# Shaping a minibinder against a four-helix bundle

The target is a four-helix bundle protein, or possibly one domain of it, with this sequence: MVKINRFEDLVAWQEARKLTNMVYWSCSGKDLSLENQIKRSAVSVMANIAEGFGRFGLRDSRQFYVTARGSVAETQSHLYVMLDSKYIDEIKFTRLYEQSRSVYKILNGLISQTVKLINRNSNN

The site spans the target's N-terminal stretch, a region around a central loop, and its C-terminal helix. Our binder is a helical minibinder of 82 residues, which starts as: MDETEEEQKEIVDKLMKKFEEEVDILLEGLKNGELSPDEVLDLFMKNMKKFKEATKGKNSKEAEARFKDNQYKVIHVLALYD

Backbone model:
């Protein structure tokens, strides 16, 4: 039996939390401005997934999930700057980027399924 | 001749519990490879229509909240199979 009573139960949120933790652990204080930006975008992914859960209507939830996906893309862009500036090595970059891709894929699926359910409700 | 408020609440709760059990069966079929994501959505919609028709005129804020919870359950599980 699948239990989803709170946003903490969501796999999407759990994977976003993993990404965020990995981002924080990769920040060493070498560039506080960049590090604050990537931390903020990663936290935004988690926050938007949580806000989309249990919102008033599926259309509102979809918009939060779209925003979360945008924040994943922003996090990915910052990861390249960290790599090119040598704040993280290629091994750390690959692990962070793979986790971000996992979150992005889940959000794509979530948006797609939300739209499909909206469309099926409209055709009743 | 109308049902009492207590009787209506019992009927809705029983129907909601059945609806929730049906959702769990659909999601288990998905995990076992017996149902595709689209089949789950179609069956979910069919079960939802049956629930709404059976509870017509028996409004409950608790039932509406539980129904919405099951919608999020379905889309969040299906997202992992897309």
């Amino acid at each position: 039996m699948v239990k989803i009573n709170r946003f903490e139960d969501l796999v999407a949120w759990q994977e976003a939390r993993k990404l965020t933790n990995m981002v924080y652990w990769s920040c060493s204080g070498k560039d506080l401005s960049l590090e604050n930006q990537i931390k903020r975008s990663a936290v935004s992914v988690m926050a938007n997934i949580a806000e989309g859960f249990g919102r008033f209507g599926l259309r509102d939830s979809r918009q939060f999930y779209v925003t979360a996906r945008g924040s994943v893309a922003e996090t990915q862009s910052h990861l390249y700057v960290m790599l090119d500036s040598k704040y993280i090595d290629e091994i750390k970059f690959t692990r962070l980027y793979e986790q971000s891709r996992s979150v992005y894929k889940i959000l794509n699926g979530l948006i797609s399924q939300t739209v499909k359910l909206i469309n099926r409700n409209s055709n009743n | 001749m109308d049902e009492t408020e207590e009787e209506q609440k019992e009927i809705v709760d029983k129907l909601m519990k059945k609806f929730e059990e049906e959702v769990d069966i659909l999601l288990e079929g998905l995990k076992n490879g017996e149902l595709s994501p689209d089949e789950v959505l179609d069956l979910f919609m069919k079960n939802m229509k049956k629930f709404k028709e059976a509870t017509k005129g028996k409004n409950s804020k608790e039932a509406e909240a539980r129904f919405k919870d099951n919608q999020y359950k379905v889309i969040h599980v299906l997202a992992l199979y897309d």

All structures and binding effects here are computed, not measured, and may be mistaken. Every replacement is in the binder, and each mutant is compared with the baseline, the best design so far.

## Where helices 2 and 3 meet the target

Do Y72D and D82N together bring a gain, a loss or no change? A large predicted loss. On helix 3, Y72 lies against target F53, G54, L58 and S61, hydrogen bonding to S61. The shorter aspartate keeps F53 but bonds to the G54 backbone instead. At the binder's tail, N82 gives up the aspartate's hydrogen bond to target S112, so either replacement could be responsible.

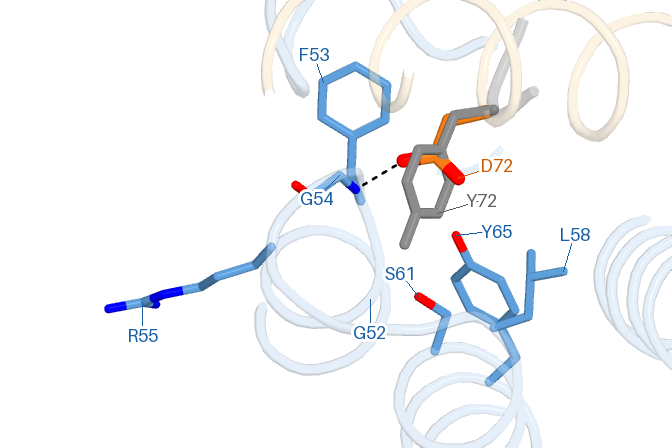
Y72D near target F53, G54 and S61, with the old side chain gray, the new one orange and target residues blue. Throughout, dashed lines are the polar contacts of just the one model drawn; only those that persist from model to model count as bonds in the text.

With K49H and L78F, would the binder hold the target more firmly? No, far less firmly, the prediction says, and its position becomes uncertain. K49 on helix 2 only grazes target N124, whereas L78 on helix 3 rests against target Q113. A rigid ring may be too bulky there.

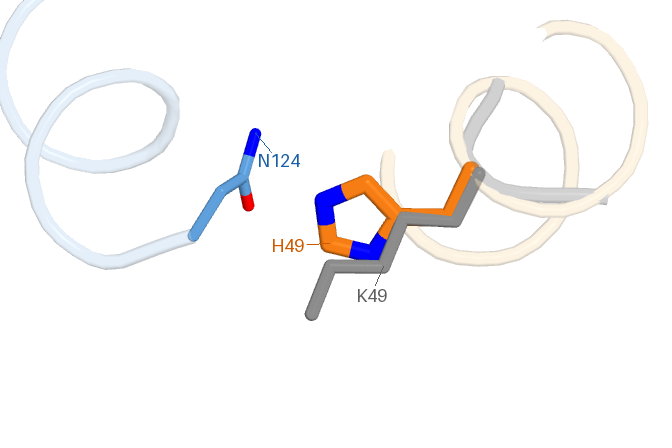
K49H, overlaid on the baseline pose, near target N124.

Should we prioritize F44R with I75A? No, predicted binding falls steeply, with no reliable placement. F44 on helix 2 covers target L117, and I75 on helix 3 touches target L110, Q113 and L117. Adding a charge and removing bulk probably spoils this hydrophobic patch.

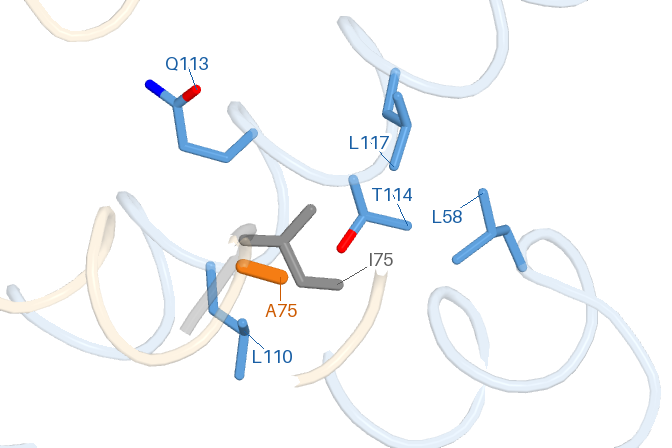
I75A, overlaid on the baseline pose, near target L110, Q113 and L117.

How would you classify the effect of D38Q with Y72W? Predicted binding is greatly decreased. On helix 2, D38 forms salt bridges with target K116 and R120, while neutral glutamine just brushes R120. Tryptophan reaches target Y65 and T114 but loses the hydrogen bond to S61. Its extra surface apparently cannot offset the lost polar contacts.

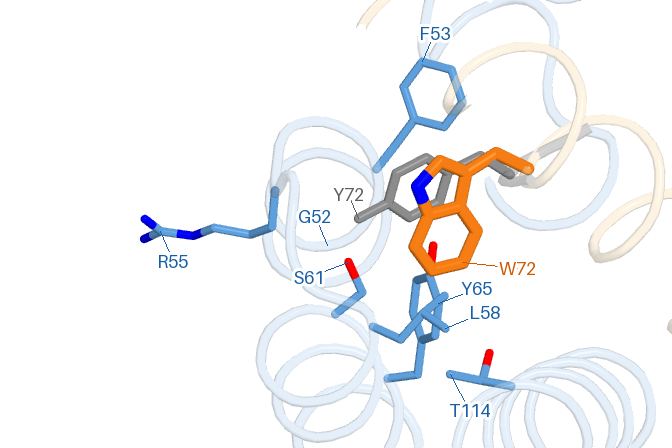
Y72W among target F53, L58, S61, Y65 and T114.

## Along helix 3

Is E62D with Y72Q a gain, a loss or neither? A predicted gain, and this mutant becomes the baseline. Position 62 makes no lasting target contact either way. Q72 stays against target F53 and hydrogen bonds to both S61 and Y65, while binder K68 now bonds to the F53 backbone. A flexible amide plausibly suits these hydroxyls, although Y72Q is not tested alone.

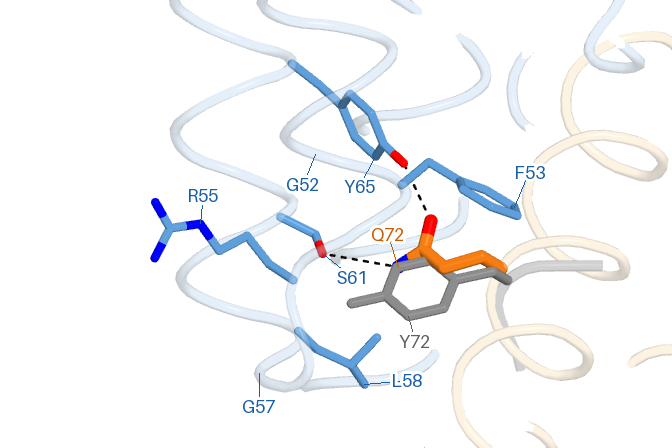
Y72Q beside target F53, S61 and Y65.

Would D69Q and H76W tighten the hold? No, the modelled hold is much weaker. Position 69 skims target N5 and F53 before and after. Tryptophan keeps the histidine's contacts with target L10, Y65 and L110 and adds A12, I49 and F53. However, binder K68 loses its backbone bond, so the larger ring may shift the fit.

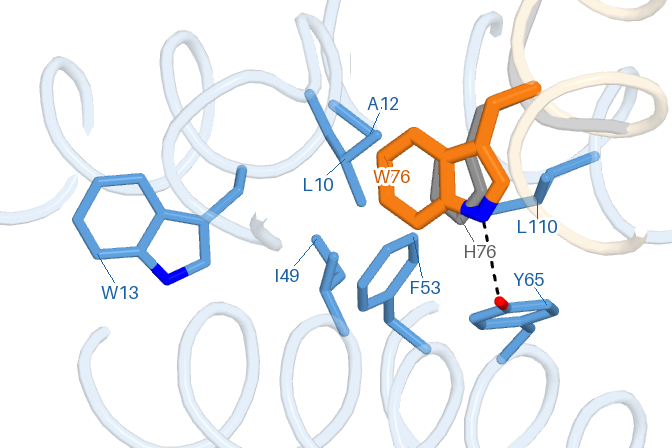
H76W among target L10, A12, I49, F53, Y65 and L110.

Does I75L with L78A deserve priority? Yes, predicted binding rises, and both replacements join the baseline. L75 trades target L110 for Q113 and T114 while keeping L117, and the smaller A78 still touches Q113. Binder D82 gains a hydrogen bond to Q113, and binder D38 a backbone bond to R120. The pair may let the helices settle closer.

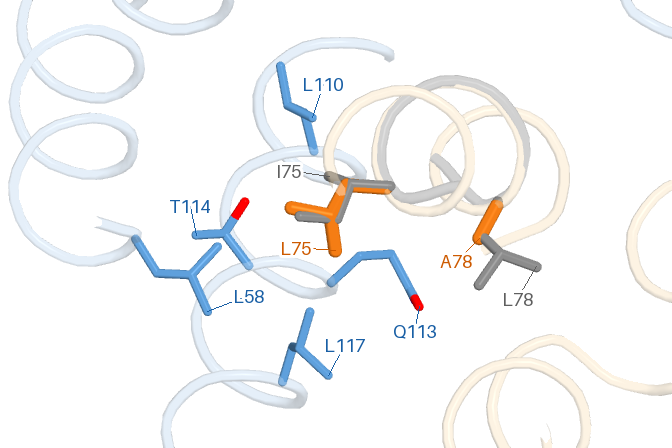
I75L and L78A near target L110, Q113, T114 and L117.

Do D69V and Q72D leave binding increased, decreased or unchanged? Decreased, by prediction. V69 remains marginal, near target I4 and N5. Aspartate at 72 again bonds to the target's G54 backbone, abandoning S61 and Y65, and binder K68 loses its bond to F53. Aspartate seems too short to do the glutamine's job.

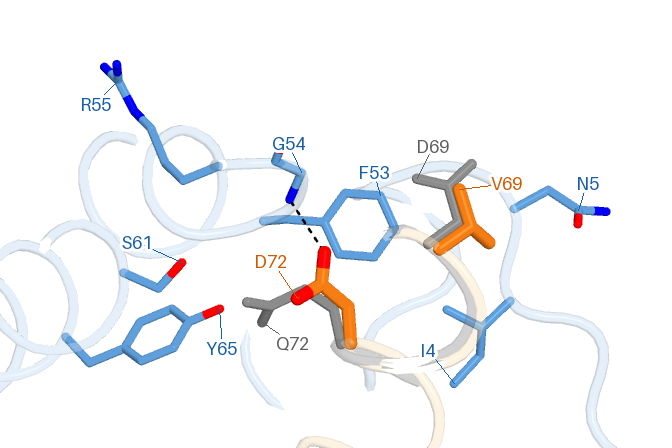
Q72D and D69V near target I4, N5, F53, G54, S61 and Y65.

## The faces opposite the target's two ends

Gain, loss or no change from D42F with L75R? A heavy computed loss, leaving no dependable pose. D42 on helix 2 has a salt bridge to target R120 that phenylalanine cannot make. Arginine at 75 would also put a charge beside target L117, where a hydrocarbon sits in the baseline.

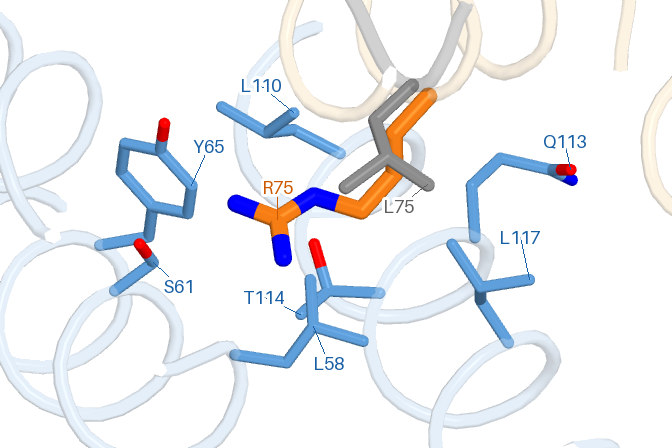
L75R, overlaid on the baseline pose, near target Q113, T114 and L117.

Would the binder grip better with K31Q and L80V? No, it is predicted to grip far worse. On helix 1, glutamine reaches target V2, where lysine has no steady partner. Near the end of helix 3, though, L80 spans target V11 and I106, and valine reaches only V11. That shortfall is the likelier cause.

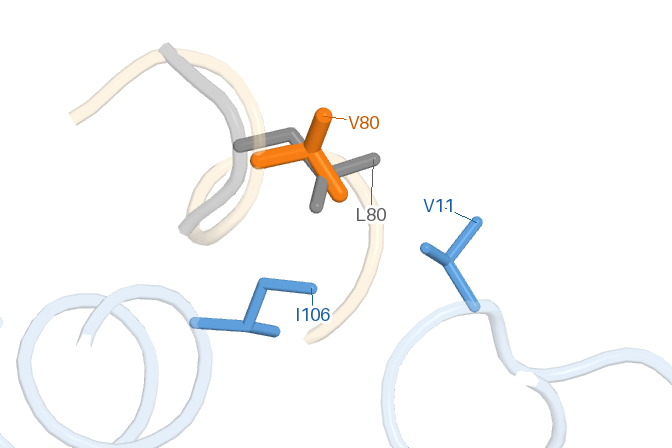
L80V beside target V11 and I106.

Is D38Q with K73W worth making first? No, expected binding drops sharply. Q38 touches target K116 and hydrogen bonds to R120, but the salt bridges are gone. On helix 3, tryptophan leaves the lysine's partners, target V2 and I4, for N5, D9 and L10. Binder L41, F44 and M45 also lose contacts, suggesting that helix 2 loosens.

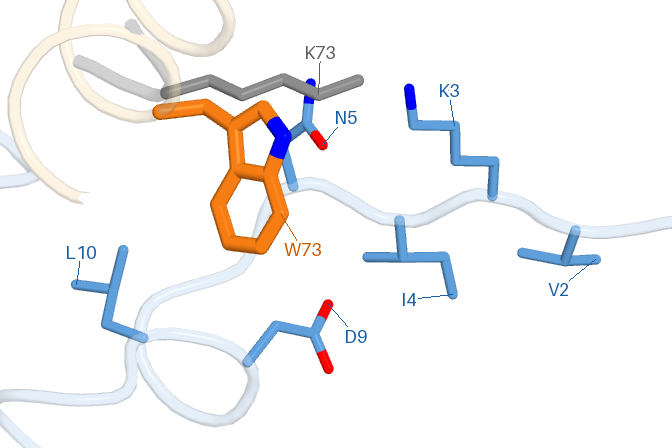
K73W near target V2, I4, N5, D9 and L10.

Where do L41I and L80G fall: increased, decreased or unchanged? Strongly decreased in the prediction, with the binder's placement unresolved. L41 on helix 2 lies along target K116 and R120, which a side chain branching nearer the backbone may fit poorly. Glycine leaves nothing to reach target V11 and I106 and tends to destabilize helices.

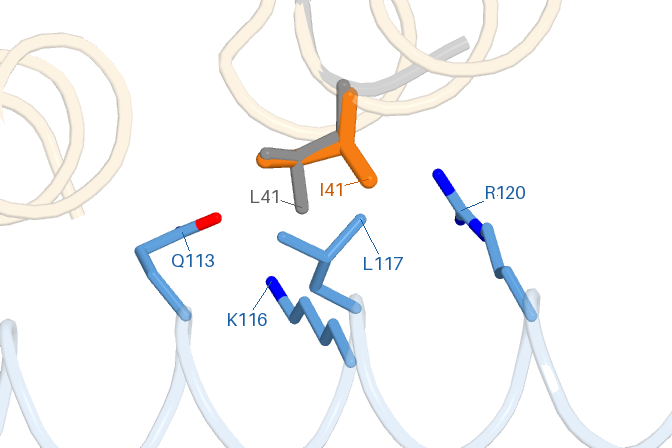
L41I near target K116, L117 and R120.

Do we gain or lose with D24R and D38E? We lose predicted binding. Arginine on helix 1 drops the aspartate's contact with target M1. Glutamate preserves the salt bridges to target K116 and R120, but the backbone bond to R120 disappears. Keeping the charge is not enough in this pairing, though either replacement may be at fault.

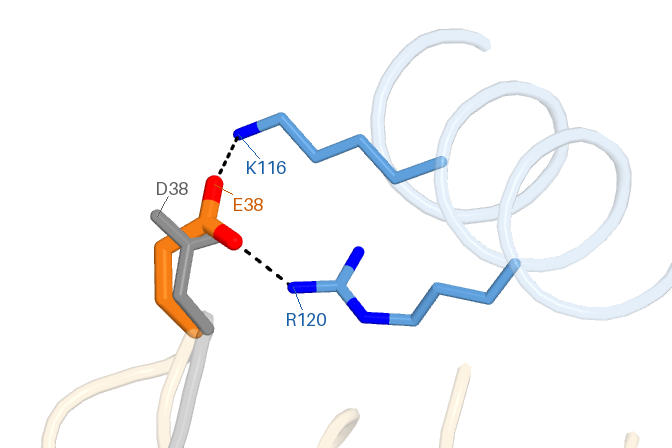
D38E facing target K116 and R120.

Would F44W and A78F give a firmer hold? No, a far weaker one is predicted, with no trustworthy arrangement. Both enlarge side chains that already touch the target, F44 at L117 and A78 at Q113. Phenylalanine at 78 has now appeared in two unplaced mutants, which suggests crowding without isolating it.

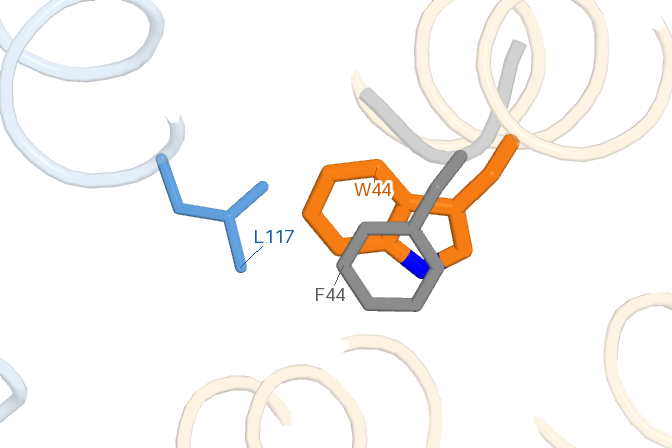
F44W, overlaid on the baseline pose, near target L117.

## Helix 1 and the flanks of the interface

Should Q8D with K31A move up our list? There is no particular reason, as predicted binding is about the same, and the baseline stays. Neither helix 1 position holds a steady target contact before or after, which probably explains the tolerance.

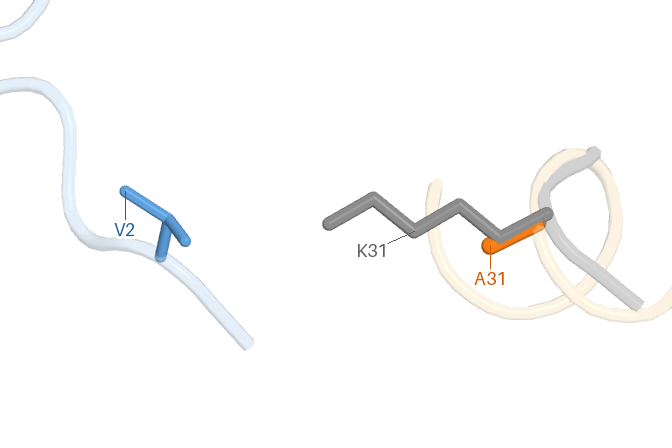
K31A near target V2.

How should we classify L41Y with L80Y? Computed binding is greatly decreased, and the pose is uncertain. The leucines fit against target K116 and R120, and V11 and I106, respectively. Tyrosine brings a wide ring and a hydroxyl to each spot. Smaller residues at 80 also accompany losses, so leucine's size may be a close match.

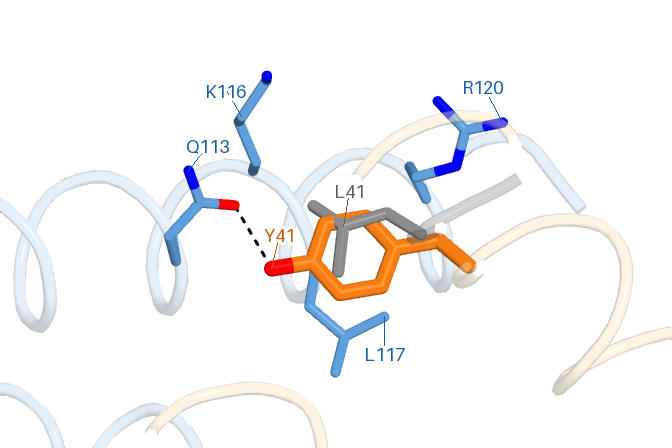
L41Y, overlaid on the baseline pose, near target K116, L117 and R120.

Is D42Q with D82F a gain, a loss or a draw? A large predicted loss, without a credible docked position. D42 pairs with target R120, while D82 hydrogen bonds to target S112 and Q113 and pairs with K116. Removing both acidic side chains probably weakens attraction to this positive surface.

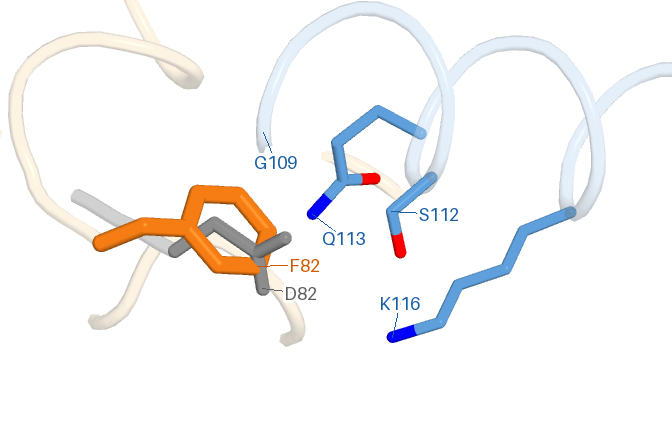
D82F, overlaid on the baseline pose, near target S112, Q113 and K116.

Would the binder cling more firmly with K73R and A78E? No, much less firmly in the model. Arginine keeps target I4 but loses V2. Glutamate still touches target Q113, yet binder D82 loses its links to Q113 and K116. The new acid may crowd or repel D82.

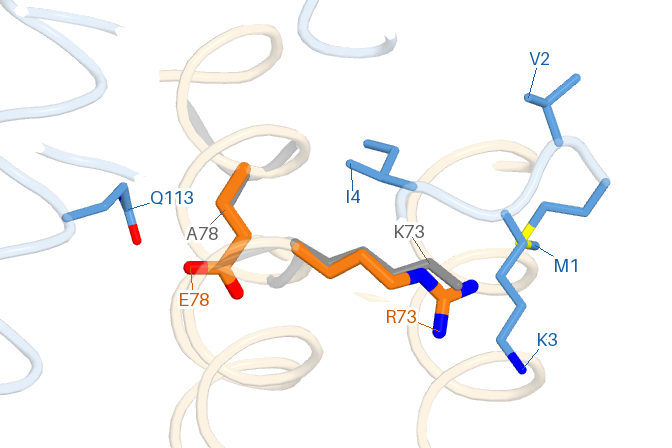
K73R and A78E near target V2, I4 and Q113.

Should we give priority to K31M with M45V? Yes, predicted binding rises, and both replacements are kept. Methionine at 31 adds a hydrophobic contact with target V2. On helix 2, valine retains target R120 but gives up the methionine's contacts with L117 and N121. The V2 contact may help, but the contacts do not show whether the smaller residue at 45 does.

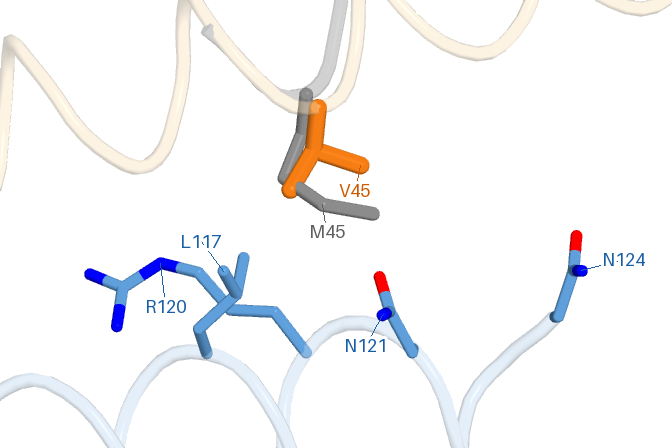
M45V near target L117, R120 and N121.

## What the target asks of a binder

That mutant is the best overall, carrying K31M, M45V, E62D, Y72Q, I75L and L78A. It is predicted to bind far better than the start, with a confidently modelled interface. Its sequence is: MDETEEEQKEIVDKLMKKFEEEVDILLEGLMNGELSPDEVLDLFVKNMKKFKEATKGKNSKDAEARFKDNQQKVLHVAALYD

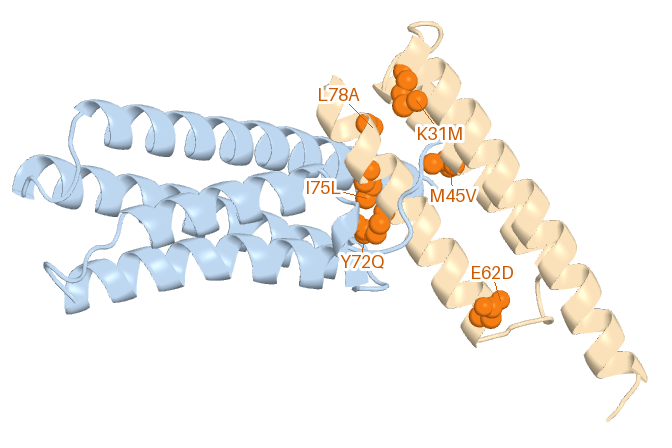
The final complex, with the target pale blue, the binder pale orange and side chains that differ from the start as orange spheres.

Because replacements come in pairs, preferences at single positions remain inferences. The predictions favor aspartates at binder positions 38, 42 and 82, facing target K116 and R120, with L41 lying along those long side chains. They favor hydrophobic residues of matched size: F44 and L75 at target L117, L80 at V11 and I106, and M31 at V2. Small A78 seems to suit target Q113.

Along helix 3, the predictions favor glutamine at 72 for the hydroxyls of target S61 and Y65, histidine at 76 for Y65 and L110, and lysines at 68 and 73 for the target backbone at F53 and V2. They argue against neutralizing the acids, shortening L80, placing charge at 44, 75 or 78, or introducing larger aromatic rings at the interface, even where these touch more of the target.